# Substitutions in a helical minibinder against PtsN

The site on this putative PTS IIA-like nitrogen-regulatory protein, PtsN from Verrucomicrobiota, posed a mixed chemical problem. A helical surface of leucine, proline, tyrosine and cysteine lay among arginines and lysines, so a binder had to cover nonpolar ground while accommodating positive charges. All structures and binding outcomes described here were computed, not measured.

Target sequence: MAGRLSQLLDPARISLQVKNVKRTSALHEVAQLLANHPDVLNFEGFYGELLARDRLDSTSLGHGFAVPHARTDHVQKIVLAVGRSEAGIPFDTGENVRLMFMLGTPKARPGDYLQVLSTLCRVLKDGSTREAFLTAPTPEDFMRIVADAETKLLGPA

Starting binder, 63 residues: MSRRERRRRRREEREERKWLLKQLMKPVNEIREDAEGGDEEFIRNLEIAEEFLRREFGPDYLQ

A model of the two together, with the target as the first chain:
Amino acid sequence: MAGRLSQLLDPARISLQVKNVKRTSALHEVAQLLANHPDVLNFEGFYGELLARDRLDSTSLGHGFAVPHARTDHVQKIVLAVGRSEAGIPFDTGENVRLMFMLGTPKARPGDYLQVLSTLCRVLKDGSTREAFLTAPTPEDFMRIVADAETKLLGPA
Amino acid sequence: MSRRERRRRRREEREERKWLLKQLMKPVNEIREDAEGGDEEFIRNLEIAEEFLRREFGPDYLQ
């Protein structure tokens, strides 16, 4: 069973001021938040598979939100990073992405992959939660918003 | 709650369910189509995907 989003994140994996404005550079910048993560066994492998998945199909949820992700043996547990861009990052679909939740999941854990994506979709469906993410002033406040949204969705931990 | 409010809520719930299913079917199909681990893992992935859909959307998730 997958852990909660708030248990997968910490402030070191959240950037609220992604600097790069081009798609691939921005993906690389956010992925770097995971480069020293203890559960990332091979960062270059993870990043390569993330880019390969990104080329296959859109991970956009609309409203400027995306979930770039990879199922990969290059991570041993679920890893999650967050990147927010005030300027927006143009993706191939013509949509400017303002917030991305970058996810890596082990191939051996298909149930966890589906559960985490379902939770992200349900959290991000709520417009007031999306707005709170876009205006959060610190990674710690971002974490609190994640935890609050999960509690509303899943009940107390 | 008025009858009109209840009808609006049910419509909104159906639209939300449709949107959510659309977002999750691509990931579900990635799992269903993954044959890299051999036959036993492939069958297990199919079971995991089906259980997920039943849990998330109930038995009529294709409607």
């Amino acid at each position: 069973m997958a852990g909660r989003l708030s248990q997968l994140l910490d402030p070191a994996r959240i950037s609220l001021q992604v600097k790069n404005v081009k798609r691939t550079s921005a993906l690389h910048e956010v992925a770097q938040l995971l480069a020293n993560h203890p559960d990332v066994l091979n960062f270059e492998g993870f990043y390569g598979e993330l880019l390969a998945r990104d080329r296959l199909d859109s991970t956009s949820l609309g409203h400027g939100f995306a979930v770039p992700h990879a199922r990969t043996d290059h991570v041993q547990k679920i890893v999650l990073a967050v990147g927010r861009s005030e300027a927006g990052i143009p993706f191939d679909t013509g949509e400017n992405v303002r917030l991305m939740f970058m996810l890596g999941t082990p191939k051996a854990r298909p149930g966890d992959y589906l559960q985490v994506l379902s939770t992200l979709c349900r959290v991000l469906k709520d417009g007031s939660t999306r707005e709170a993410f876009l205006t959060a002033p610190t990674p710690e406040d971002f974490m609190r918003i994640v935890a609050d949204a999960e509690t509303k969705l899943l009940g107390p931990a | 709650m008025s009858r009109r409010e209840r009808r609006r809520r049910r419509r909104e719930e159906r639209e939300e369910r449709k949107w959510l299913l659309k977002q999750l079917m691509k990931p579900v199909n990635e799992i269903r189509e993954d044959a890299e681990g051999g036959d036993e893992e492939f069958i297990r992935n199919l079971e995991i995907a089906e259980e997920f859909l039943r849990r998330e959307f109930g038995p009529d998730y294709l409607q």

Each step was made on the best design so far, called the parent, and compared with it.

## Step 1: Q23E+N45E

Predicted binding was much weaker with Q23E+N45E. In the parent, Q23 of binder helix 1 lay against target L61 and C121, while N45 of helix 2 only grazed target P110. The variant could not be placed reliably. Charge beside these nonpolar groups may have been costly, but neither substitution was tested alone.

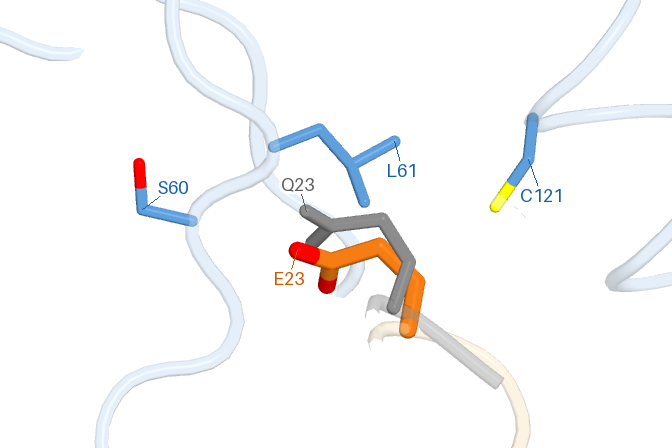
Q23E near target S60, L61 and C121, with the old side chain gray, the new one orange and target residues blue. Throughout, dashed lines are the polar contacts of just the one model drawn; the discussion ignores those that don't recur across predictions.

## Step 2: E30Q

E30Q was expected to reduce affinity. Binder E30, in helix 1, had formed a salt bridge with target R53 and a hydrogen bond to target Y113. Glutamine, similar in size but neutral, kept neither, and the salt bridges of binder K26 and E36 also disappeared. The charge seemed to matter in this parent.

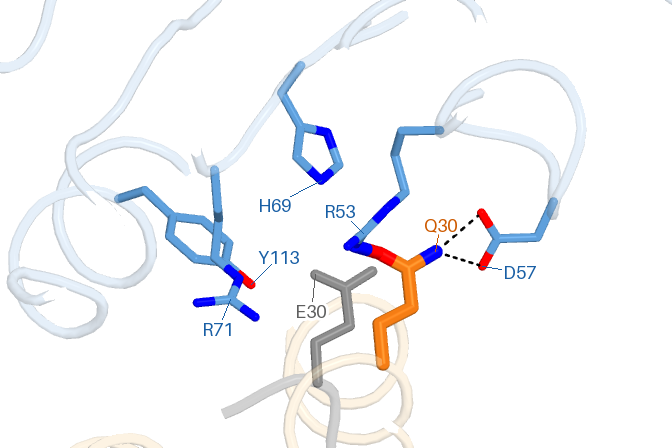
E30Q with target R53, D57, H69, R71 and Y113.

## Step 3: D34F

D34F was predicted to be highly damaging. It replaced a helix 1 aspartate, paired with target R71, by a bulky uncharged ring, and no dependable binding arrangement emerged. Either the lost charge or the added bulk could have been responsible.

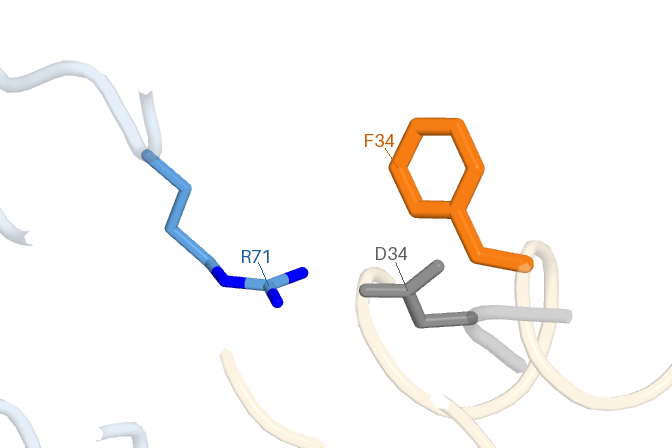
D34F beside target R71.

## Step 4: D34A

D34A came out far behind in the prediction. Binder residue 34 could no longer form its salt bridge with target R71, and the complex was again uncertain. Because alanine is small, this pointed to the missing carboxylate more than to crowding.

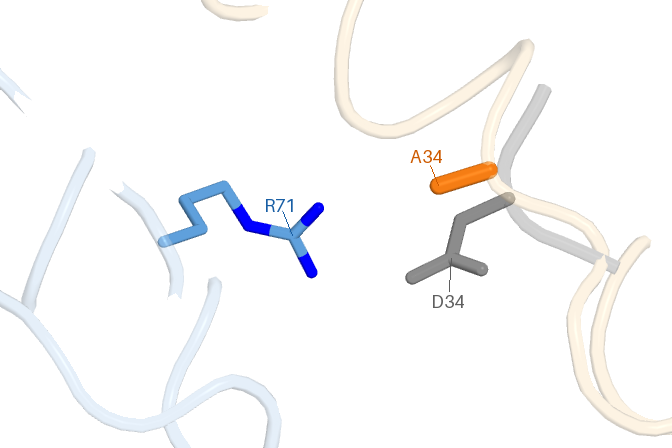
D34A and target R71.

## Step 5: P27T

P27T was expected to hurt considerably. Binder P27, in helix 1, had rested on target Y113 and L117. Threonine touched Y113 and L114 instead, the binder shifted, and its E30 and I31 lost their hold on Y113. A small, polar, branched side chain may have fitted this largely nonpolar patch poorly.

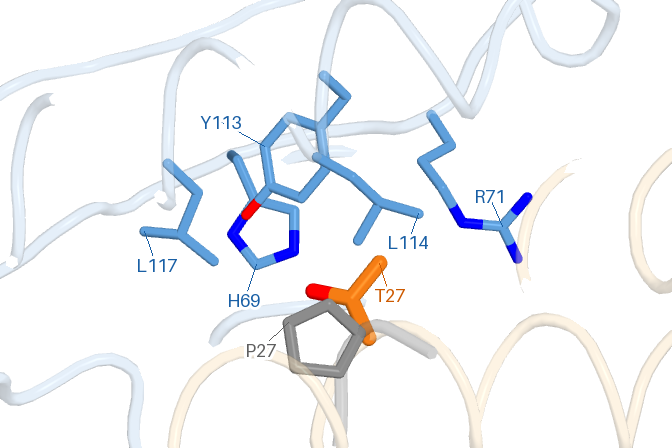
P27T among target H69, R71, Y113, L114 and L117.

## Step 6: E56A

With E56A, predicted binding fell sharply. Binder E56, in helix 2, had made a hydrogen bond to target S118 and a salt bridge with target R122. Alanine can supply neither, which may explain why the variant had no well-defined position on the target.

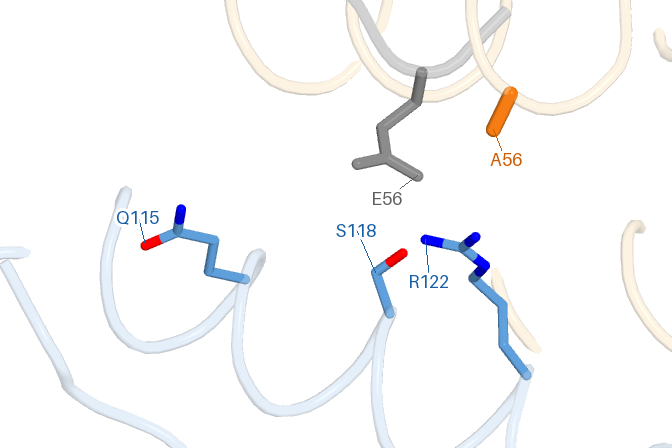
E56A near target Q115, S118 and R122.

## Step 7: E16I

E16I was expected to reduce affinity greatly. Binder E16, in helix 1, had lain against target K125 without a steady salt bridge, and the isoleucine variant gave no trustworthy complex. Branching close to the backbone may have been awkward here, but the contacts did not establish a cause.

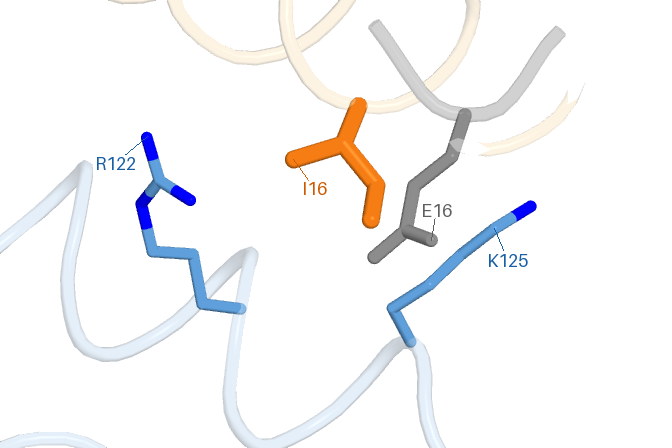
E16I, laid onto the parent's pose, with target R122 and K125.

## Step 8: L24I+E30Y

L24I+E30Y came out behind its parent in the prediction. In binder helix 1, I24 kept the leucine's contacts with target L117 and S118. Y30 leaned on target R53 and L56 but gave up the glutamate's salt bridge and hydrogen bond, while binder I31 lost target Y113 and L114. The visible changes centered on position 30, although L24I could have contributed.

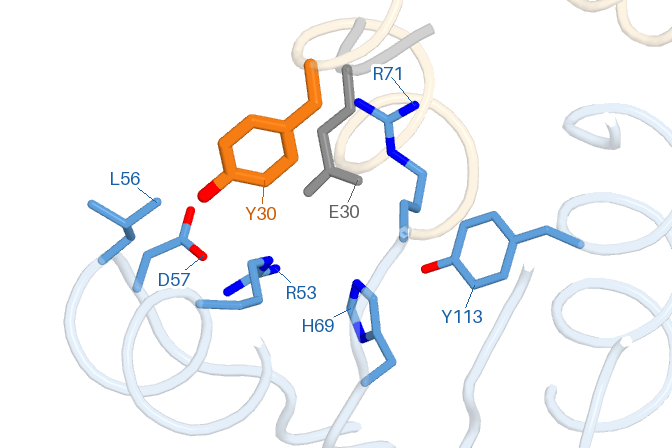
E30Y with target R53, L56, D57, H69, R71 and Y113.

## Step 9: E16F+P27H

E16F+P27H was predicted to be very damaging. Both substitutions put aromatic rings into binder helix 1, where E16 had met target K125 and P27 had met target Y113 and L117. No reliable complex was obtained, and this step could not assign the loss to either one.

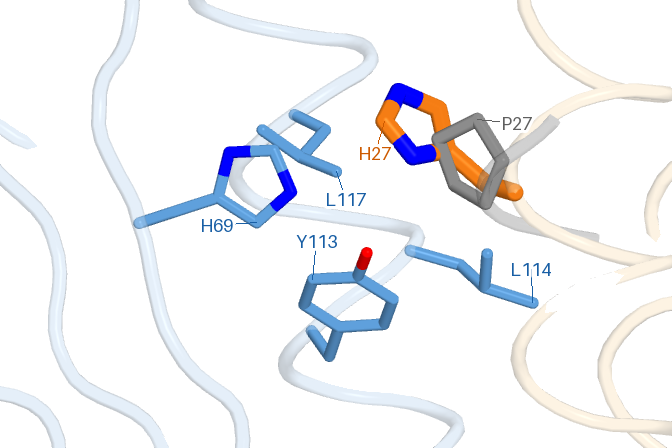
P27H, laid onto the parent's pose, near target H69, Y113, L114 and L117.

## Step 10: L24I+R55K

Predicted binding was weaker for L24I+R55K. Binder I24 again stayed on target L117 and S118. In helix 2, R55 had hydrogen-bonded to target Q115, whereas lysine found no lasting partner. Arginine's longer reach and broader hydrogen-bonding group may have been useful, but L24I was present in both this step and step 8 and could not be cleared.

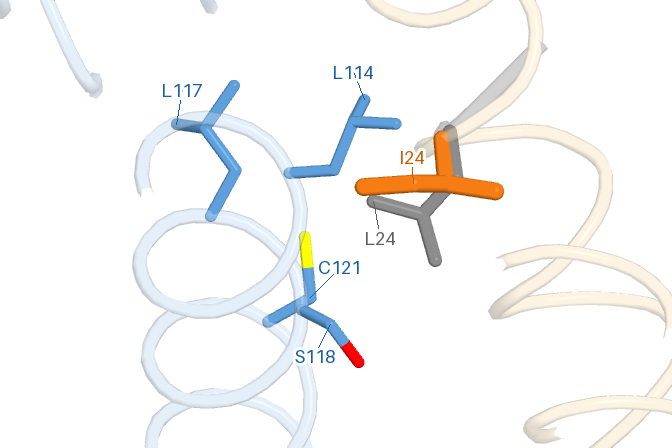
L24I against target L114, L117, S118 and C121.

## Step 11: E30M+I48N

E30M+I48N was expected to hurt badly. Methionine removed the binder carboxylate that engaged target R53 and Y113, and asparagine put a polar amide where I48 of helix 2 had covered target P110. The variant's placement was uncertain, and the two effects could not be separated.

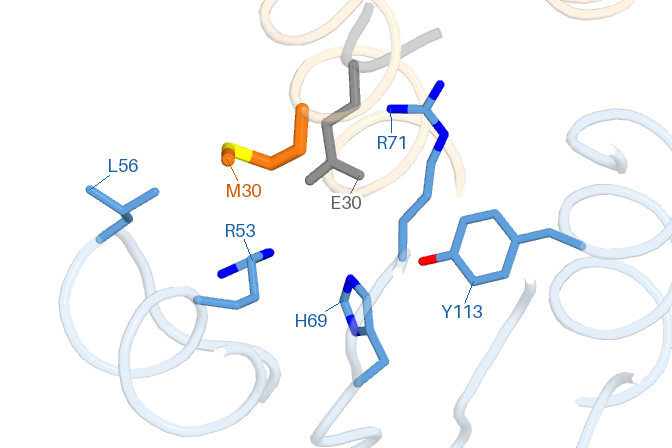
E30M with target R53, L56, H69, R71 and Y113.

## Step 12: D34G

A large drop in affinity was predicted for D34G. Glycine left target R71 without its salt bridge from binder position 34, and binder E36 lost its pairing with target K107. Phenylalanine, alanine and glycine had all fared poorly here, suggesting a need for the acidic group. The starting design remained the parent.

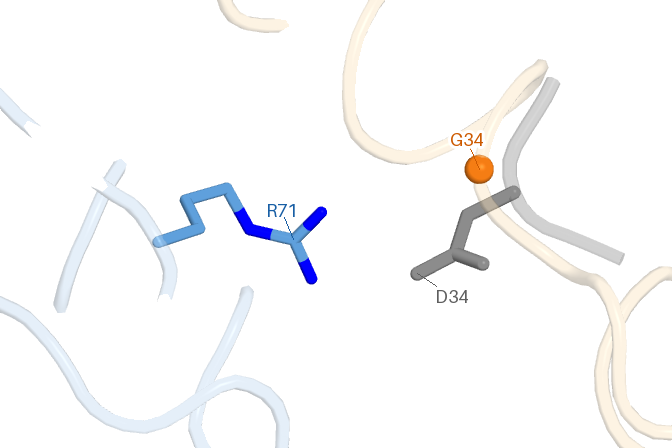
D34G next to target R71.

## Step 13: E5G+F42E

E5G+F42E was expected to enhance affinity, and it became the new parent. Binder position 5, in helix 1, had no steady target contact before or after. In helix 2, the previously unengaged F42 became a glutamate that joined D34 in pairing with target R71. Binder L24 and P27 gained contact with target L114, although E30 lost its hydrogen bond to target Y113. The new salt bridge was a plausible cause, but F42E was not tested alone.

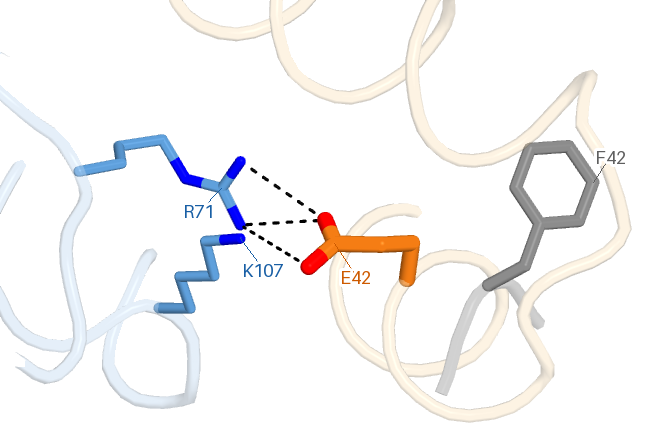
F42E with target R71 and K107, the old binder laid onto the new pose.

## Step 14: Q23I+E42Y

Q23I+E42Y was predicted to be tolerated, with little net change, and the parent was kept. Binder I23 touched target L61 and C121 as glutamine had. Y42 gave up the salt bridge to target R71 and only brushed target K107. Either that bridge was dispensable or better nonpolar packing at position 23 offset its loss.

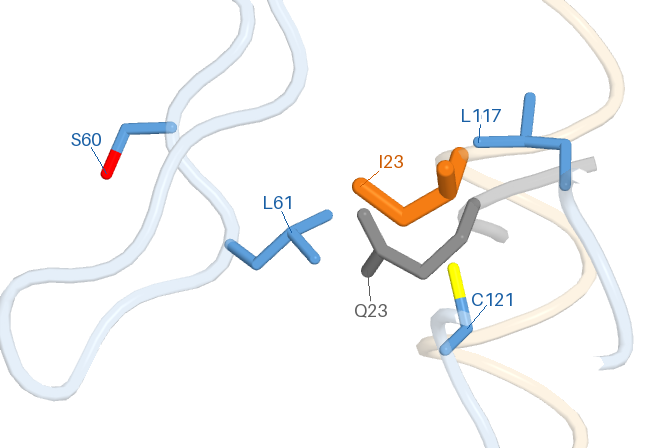
Q23I near target S60, L61, L117 and C121.

## Step 15: Q23V

Q23V came out about level in the prediction and was not retained. Binder V23 kept target L61 and C121 and added L117, which binder P27 relinquished. Binder K26 gained a salt bridge with target D57 and a hydrogen bond to the backbone of S58, yet these extra contacts brought no evident benefit.

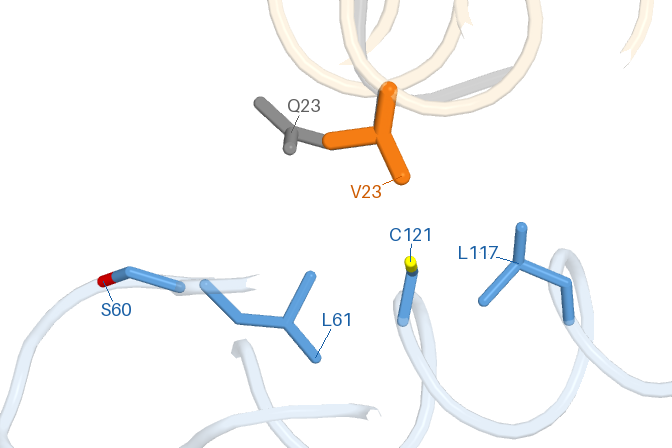
Q23V with target S60, L61, L117 and C121.

## Step 16: I48F

I48F was expected to hurt. The larger helix 2 side chain stayed on target P110 and reached G111, but binder V28 lost target L114, and contacts around target K125 were rearranged. The ring may have been too bulky to let the neighboring helix settle as before.

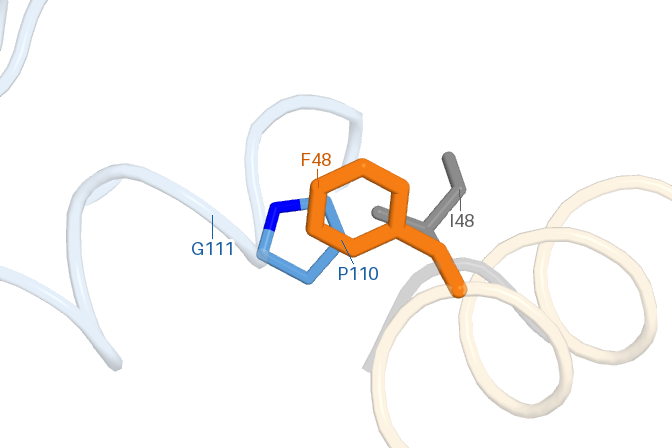
I48F against target P110 and G111.

## Step 17: E30G

Predicted binding was essentially unchanged by E30G, and the parent stood. Glycine abandoned the packing and salt bridge of binder E30 with target R53, and binder E56 lost its bridge to target R122. The contacts did not explain this tolerance. Given step 2, the value of E30 may have depended on the parent, whose E30 no longer bonded to target Y113, or on the replacement.

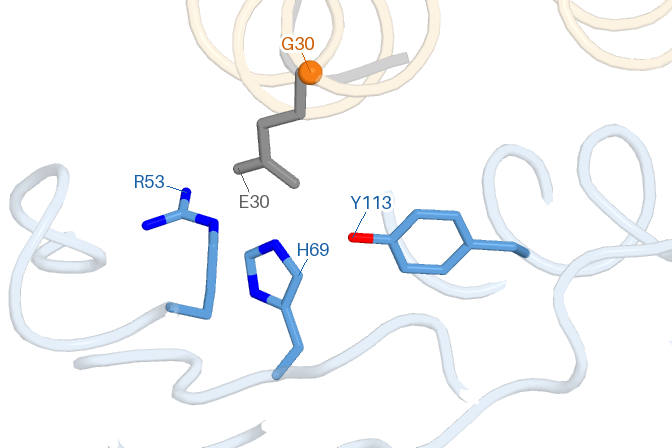
E30G near target R53, H69 and Y113.

## Step 18: E16F

E16F was predicted to be advantageous and was carried forward. Binder E16 had touched only target K125, whereas phenylalanine spread over C121, R122 and K125. Binder W19 lost K125, and binder R17 came near the like-charged target R122. A flat ring may cover these long side chains in a way that isoleucine could not. The result also cast suspicion on P27H in step 9, although the parent had since changed.

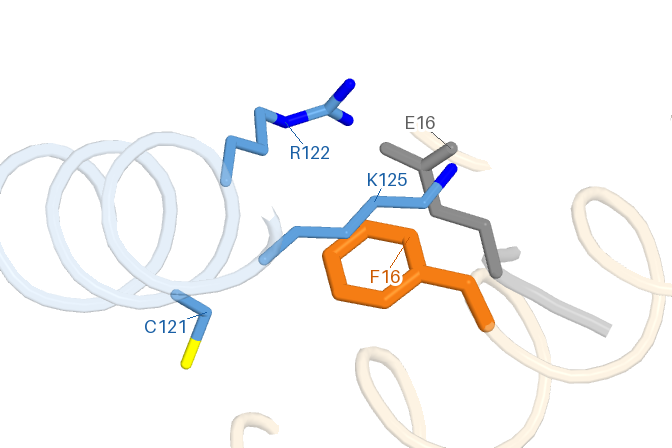
E16F with target C121, R122 and K125.

## Step 19: P27Y

Predicted binding was stronger with P27Y, which was retained. In this parent, binder P27 touched target Y113 and L114; tyrosine kept both and extended to H69, R71 and P110. Binder E30 gained a hydrogen bond to target H69, and binder A49 replaced N45 against P110. The large ring probably filled space that proline and threonine could not, and it may have suited the patch better than the smaller, more polar histidine.

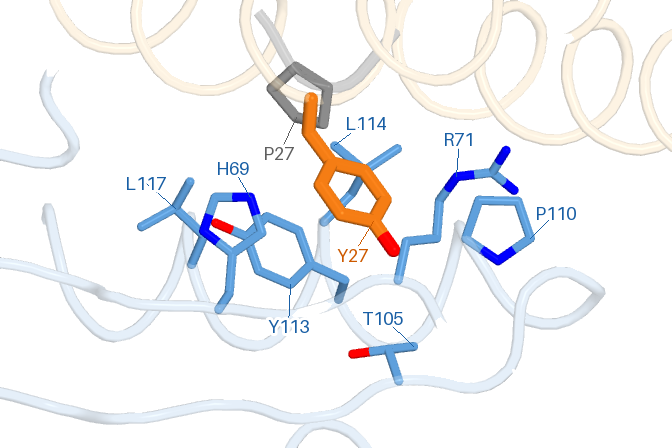
P27Y among target H69, R71, T105, P110, Y113, L114 and L117.

## The final design and the target's preferences

The best design carried E5G+E16F+P27Y+F42E. It came out far ahead of the start in the prediction, with a confidently modelled interface.

Final binder: MSRRGRRRRRREEREFRKWLLKQLMKYVNEIREDAEGGDEEEIRNLEIAEEFLRREFGPDYLQ

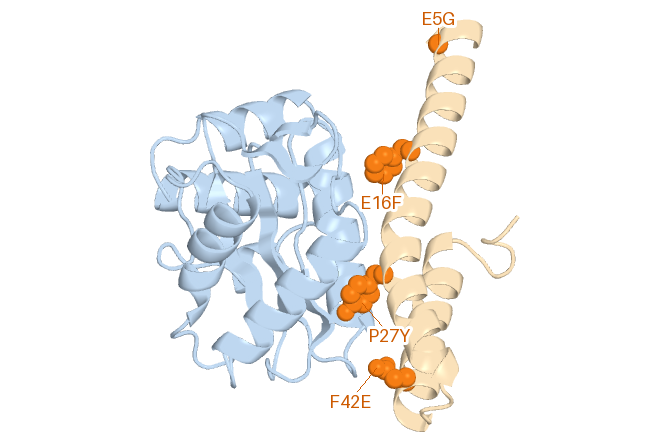
The final complex, with the target pale blue, the binder pale orange and side chains that differ from the start as orange spheres.

The predictions favored a nonpolar binder face with large aromatic residues at two sites: F16 over target C121, R122 and K125, and Y27 between target H69, R71 and the P110–L114 stretch. Binder W19, L20, L24, V28, I31 and F52 completed the packing, although none was varied alone. Position 48 favored isoleucine over phenylalanine against target P110, while position 23 accepted glutamine or a small branched hydrophobic residue.

Around that face, the predictions favored acidic residues, most clearly binder D34 opposite target R71. E56 also mattered when tested, although it made no steady contact in the final model. Support for E42 and R55 came only from paired substitutions, and E30 was not always needed. The changes to avoid were removing the carboxylate at 34 or 56, placing isoleucine at 16 or threonine at 27, and adding bulk at 48. More tentatively, the predictions disfavored histidine at 27, asparagine at 48 and acids at 23 and 45.